Minibinder design against the FAD assembly factor SdhE

The starting design is an 87-residue minibinder, modelled with its second and third helices against a mostly helical face of SdhE from Pseudomonadota. The structures and outcomes described here are computed predictions that no experiment has checked.

Target sequence: MANFDESLEIARKRLLFRSWHRGTREMDLLLGRFAERNLQTFSRRQVELYEAMLEHSDSDLYDWMGGREEPPTVLDHDVMKLLINFKFIA

Starting design: SFEDEYGLEYTDEDVKEVSELSGKLAEKLGIEDPELREELFRALLKFSKILKRVFGESLSEEVYLQSMEEAAELYSPDAKEKAKEQQ

The binder's A43, F47, A71, L74 and Y75 gather around target F17, while I50 lies against target L16 and W20. Binder L51, F55, L59, V63 and S67 flank target K13. Salt bridges join binder K46 to target D28 and binder R53 to target E36, and the binder's loop residues E5 and Y6 reach the region of target R25.

Each candidate is made from, and compared with, the baseline, meaning the best design so far. Residues belong to the binder unless labelled as the target's.

The first candidate, A43H/R53L/V63H, is predicted to bind far more weakly than the starting design. The model cannot place it reliably, so explanations rest on the old contacts. Histidine may be too large for the space A43 occupies beside target F17 and H21, and leucine cannot keep the salt bridge from R53 to target E36.

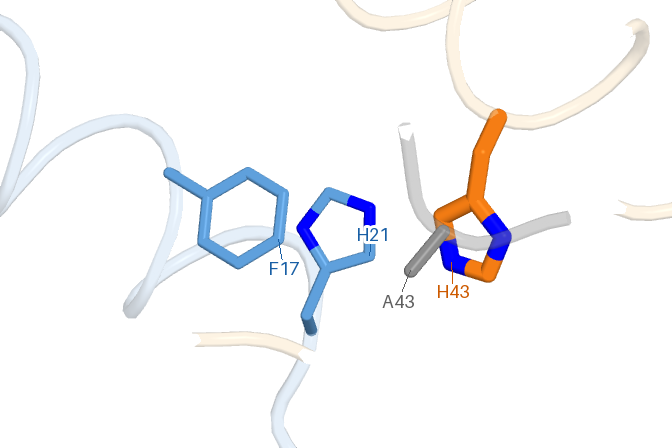
The binder's A43H beside target F17 and H21, with the old side chain in gray, the new one in orange and target residues in blue. Throughout, dashed lines are the polar contacts of just the one model drawn; the text counts only contacts that most of the models share.

F47I/R53Y is strongly disfavored by the calculation, and its position on the target is also uncertain. Isoleucine replaces a flat ring against target L16 and F17 with a branched side chain, while tyrosine removes the charge facing target E36. Either could be responsible.

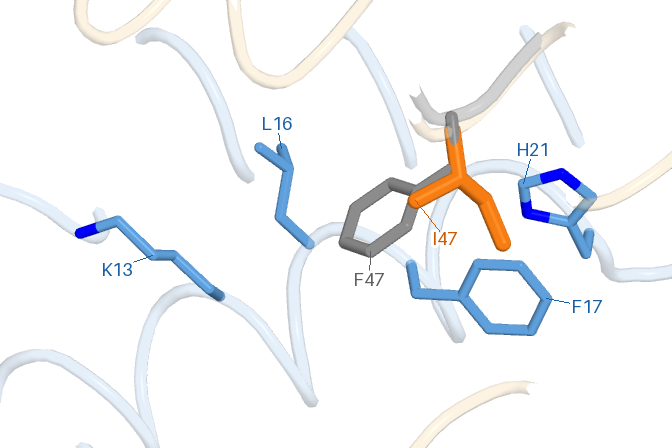
F47I laid onto the baseline pose, with target K13, L16, F17 and H21.

K46R/F47L/A71E is predicted to destabilize the complex severely. No dependable binding mode emerges. Arginine keeps the charge of K46, but may not reproduce its hydrogen bond to the backbone of target W20. A71E puts a carboxylate by the ring of target F17, where it would probably be costly to bury.

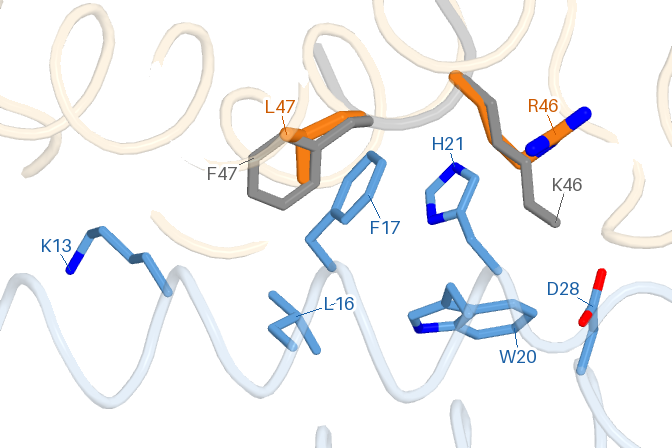
K46R and F47L laid onto the baseline pose, with target K13, L16, F17, W20, H21 and D28.

With A43G/R53V, the design is expected to be a much weaker binder, and its docking is unresolved. Glycine gives up the methyl group against target F17 and tends to loosen a helix. The salt bridge to target E36 goes again, although its share of the loss cannot be separated out.

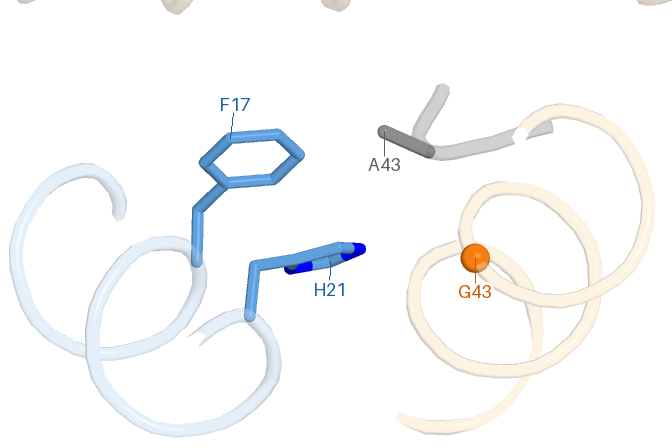
A43G with target F17 and H21.

F47H/L59R is predicted to boost binding. H47 keeps a ring against target F17 but loses the contact with target L16, and R59 has no lasting partner where leucine met target K13. Elsewhere, V54 gains a backbone hydrogen bond to target Q40, and V63 reaches target E6. A small resettling of the interface may explain the gain, which cannot be assigned to either mutation alone. This candidate becomes the baseline.

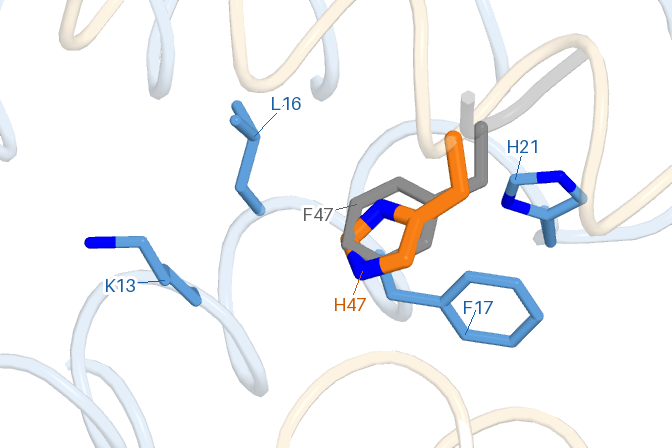
F47H with target K13, L16, F17 and H21.

The next candidate, E5F/S67N/L74M, is predicted to diminish binding sharply. The model finds no convincing arrangement for it. Asparagine is larger than the serine beside target K13 and less suited to a helix, and methionine is more flexible than the leucine against target F17. E5 bonds to target R25 through a backbone contact, so the effect of its replacement is harder to read.

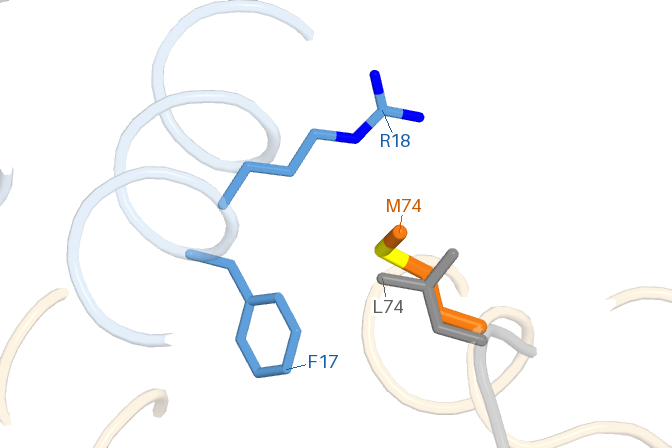
L74M laid onto the baseline pose, with target F17 and R18.

E5D/V54R is expected to bind far more weakly, with no trustworthy placement. The first mutation only shortens an acidic side chain. The second puts a long, charged residue where valine nestles among target L16, E36 and Q40, which makes crowding there a plausible cause.

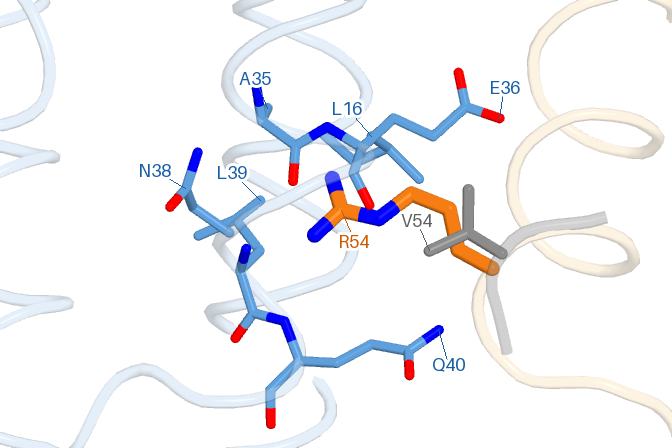
V54R laid onto the baseline pose, with target L16, A35, E36, N38, L39 and Q40.

For H47F/V54Y, the prediction is a greatly destabilized complex whose geometry is unclear. F47 is compatible with binding in the modelled starting design, so suspicion falls mainly on tyrosine, which may not fit the space valine fills by target E36 and Q40.

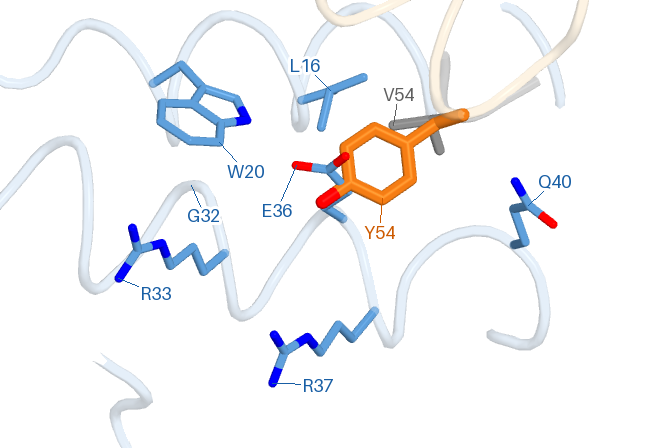
V54Y laid onto the baseline pose, with target L16, W20, G32, R33, E36, R37 and Q40.

K46E/Y75L is heavily disfavored by the calculation, which leaves its orientation undetermined. Reversing the charge at position 46 would turn the salt bridge with target D28 into a repulsion. Y75L also removes an aromatic neighbor of target F17, and may contribute.

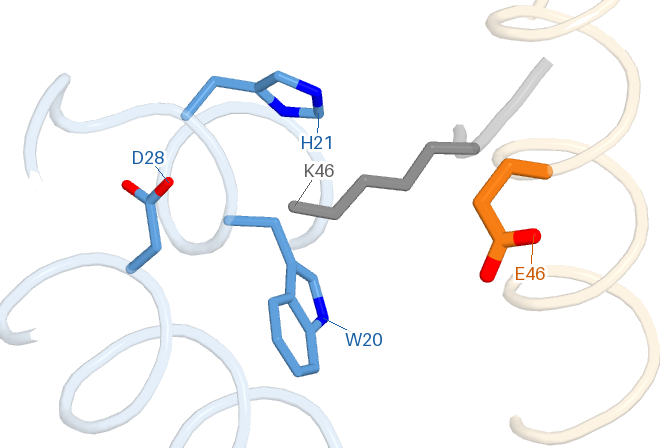
K46E with target W20, H21 and D28.

Y6F/H47F/F55W is expected to be a far weaker binder and cannot be docked with any certainty. Phenylalanine lacks the hydroxyl with which Y6 can hydrogen-bond to target D28. Tryptophan adds bulk among target R12, K13, L16 and Q40, and H47F undoes part of the earlier change.

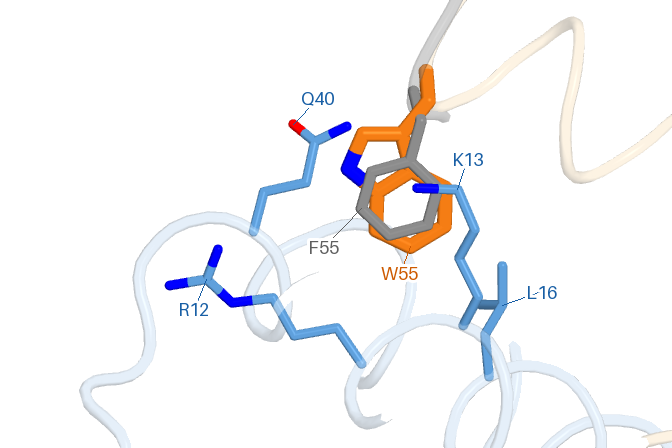
F55W with target R12, K13, L16 and Q40.

F55D/R59L/Y75F is predicted to bind much more tightly. D55 trades the ring's contacts with target R12, K13, L16 and Q40 for a salt bridge to target K13, despite lying near the like charge of target E9. The restored L59 only grazes target K13, and F75 has no persistent contact. The backbone bond from V54 to target Q40 and the contact of V63 with target E6 both disappear.

Pairing with a lysine that previously met only uncharged side chains is the most plausible source of the gain, though the three mutations are not tested separately. All three are carried forward in the new baseline.

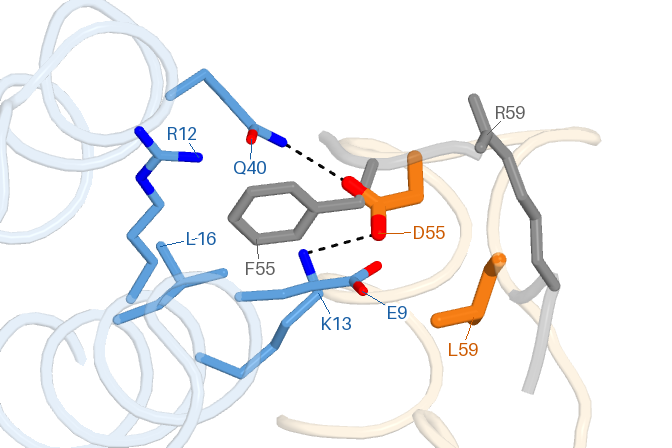
F55D and R59L with target E9, R12, K13, L16 and Q40.

H47E/I50M/E70S is predicted to diminish binding greatly, and the model does not settle on a pose. Glutamate replaces the ring against target F17 with a charge, and methionine may fit target L16 and W20 less snugly than isoleucine. Any benefit from removing the acid near target E6 is evidently not enough.

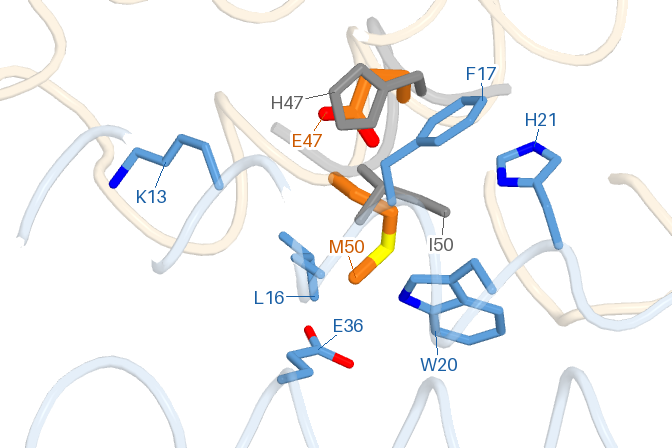
I50M and H47E with target K13, L16, F17, W20, H21 and E36.

The calculation rates Y6Q/V54L/V63Q as strongly disfavored and gives it no reliable placement. Glutamine at position 6 can form hydrogen bonds, but lacks the ring that rests on target R25, D28 and L29. Both valines also give way to longer side chains, and Q63 brings a polar group beside the nonpolar target I10.

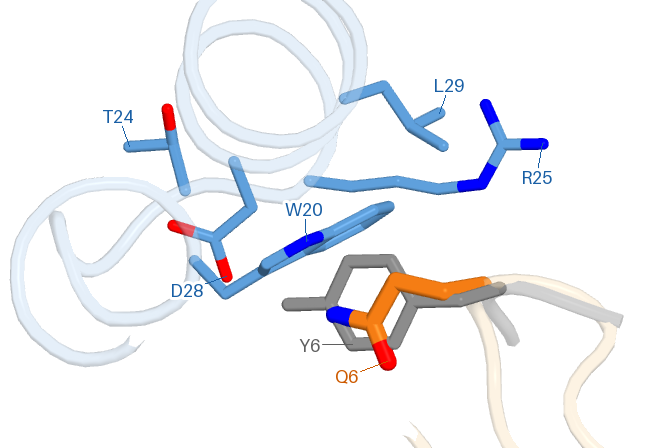
Y6Q laid onto the baseline pose, with target W20, T24, R25, D28 and L29.

R53Q/A71R is predicted to destabilize the complex substantially, leaving the binding mode in doubt. Glutamine cannot form the salt bridge to target E36, and arginine is probably too large for the alanine's place against target F17.

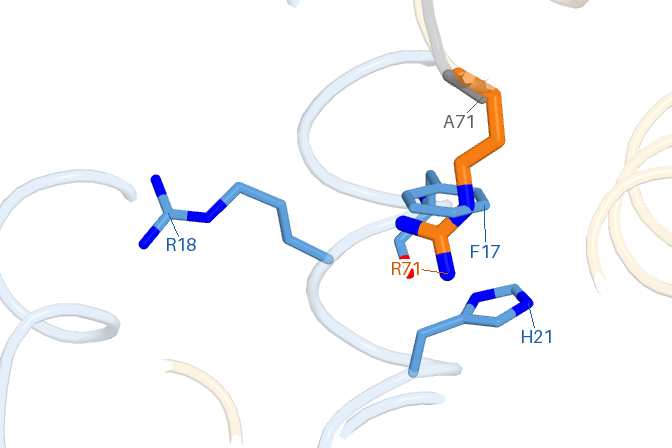
A71R laid onto the baseline pose, with target F17, R18 and H21.

Y6H/D55W/E70Q is expected to bind much more weakly. H6 keeps the hydrogen bond to target D28 and lies against target W20 and L29, while Q70 replaces a repulsion with a hydrogen bond to target E6. W55 covers target R12, K13, L16 and Q40, but the salt bridge to target K13 is gone, and R53 now sits near the like charge of target R33. The result suggests that charge pairing at position 55 is worth more than broad contact.

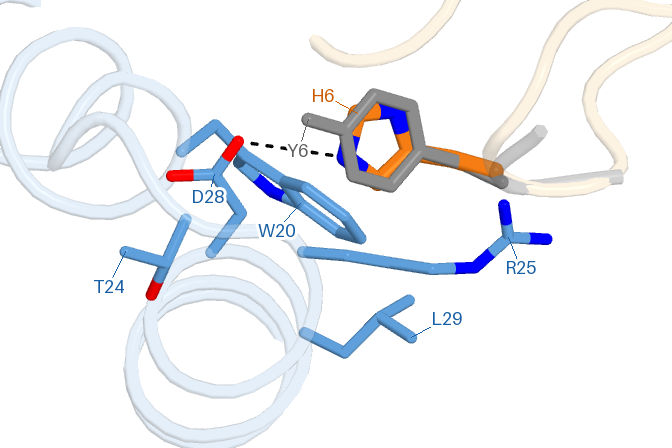
Y6H with target W20, T24, R25, D28 and L29.

E5M/K46L/E70V is predicted to leave binding essentially unchanged, and the baseline stays. M5 still touches target R25 but loses the backbone hydrogen bond. L46 keeps contact with target W20 while giving up the bond to its backbone and the salt bridge to target D28. V70 removes the repulsion with target E6 and, along with L74, meets target R14. These gains and losses may cancel, and the salt bridge at position 46 appears dispensable in this setting.

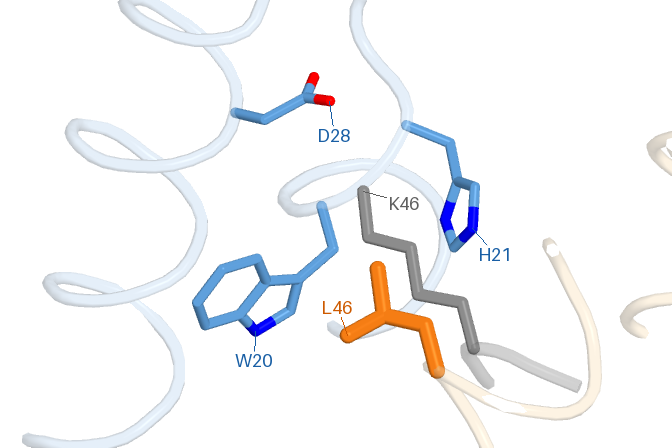
K46L with target W20, H21 and D28.

E5W/A43R/L74I is predicted to diminish binding by a wide margin. The binder shifts, with W5 lying against target F88 and Y6 leaving target R25. Neither R43 nor I74 keeps a stable contact, so target F17 loses neighbors, and R53 approaches the positive target R33. Arginine may force the move or tryptophan may draw the loop away, but the contacts do not say which.

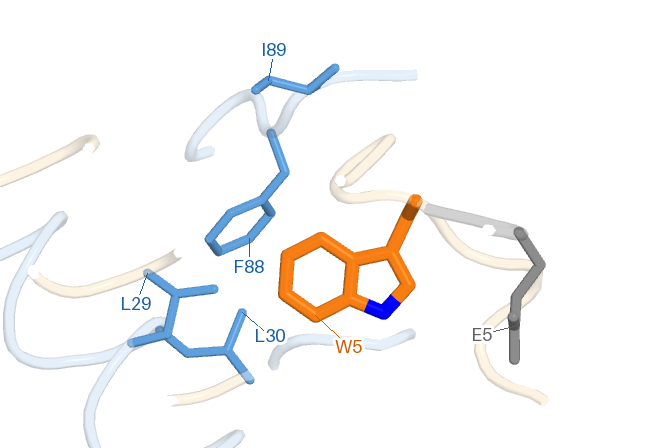
E5W with target L29, L30, F88 and I89, with the old binder laid onto the new pose.

A43L/V63E is expected to be a far weaker binder. L43 touches target H21 but loses the backbone hydrogen bond to it, as well as the contact with target F17. E63 only brushes target E9 and K13 and leaves target I10. An acid near this lysine is apparently not helpful in every position, although the larger residue at 43 may account for the loss.

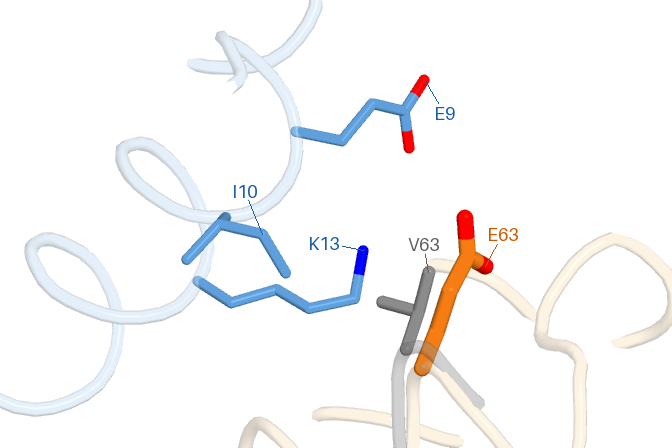
V63E with target E9, I10 and K13.

The best design overall is the baseline established by F55D/R59L/Y75F. It differs from the start by F47H/F55D/Y75F, has a confidently modelled interface and is predicted to bind much more tightly.

Final design: SFEDEYGLEYTDEDVKEVSELSGKLAEKLGIEDPELREELFRALLKHSKILKRVDGESLSEEVYLQSMEEAAELFSPDAKEKAKEQQ

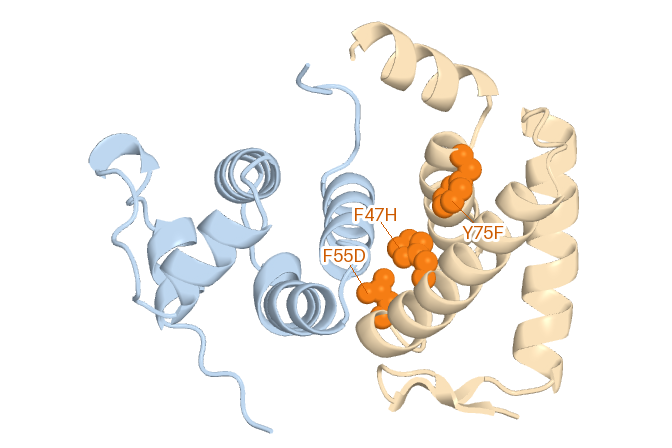
The final complex, with the target in pale blue, the binder in pale orange and the side chains that differ from the start as orange spheres.

The predictions favor a close, largely nonpolar fit around target L16, F17 and W20, supplied by small alanines at binder positions 43 and 71, a ring at 47, isoleucine at 50 and leucine at 74. Compact valines suit positions 54 and 63, and tyrosine at 6 offers both a ring for target L29 and a hydrogen bond to target D28. Around this center, the calculation favors an acid at 55 facing target K13 and an arginine at 53 facing target E36. Positions 5, 46 and 70 accept nonpolar side chains, at least when changed together.

The changes to avoid, by these predictions, are added bulk at 43, 54 and 71, charges against target F17, an acid facing target D28, and loss of the salt bridges at 53 and 55. Every candidate combines mutations, so each of these preferences remains an inference.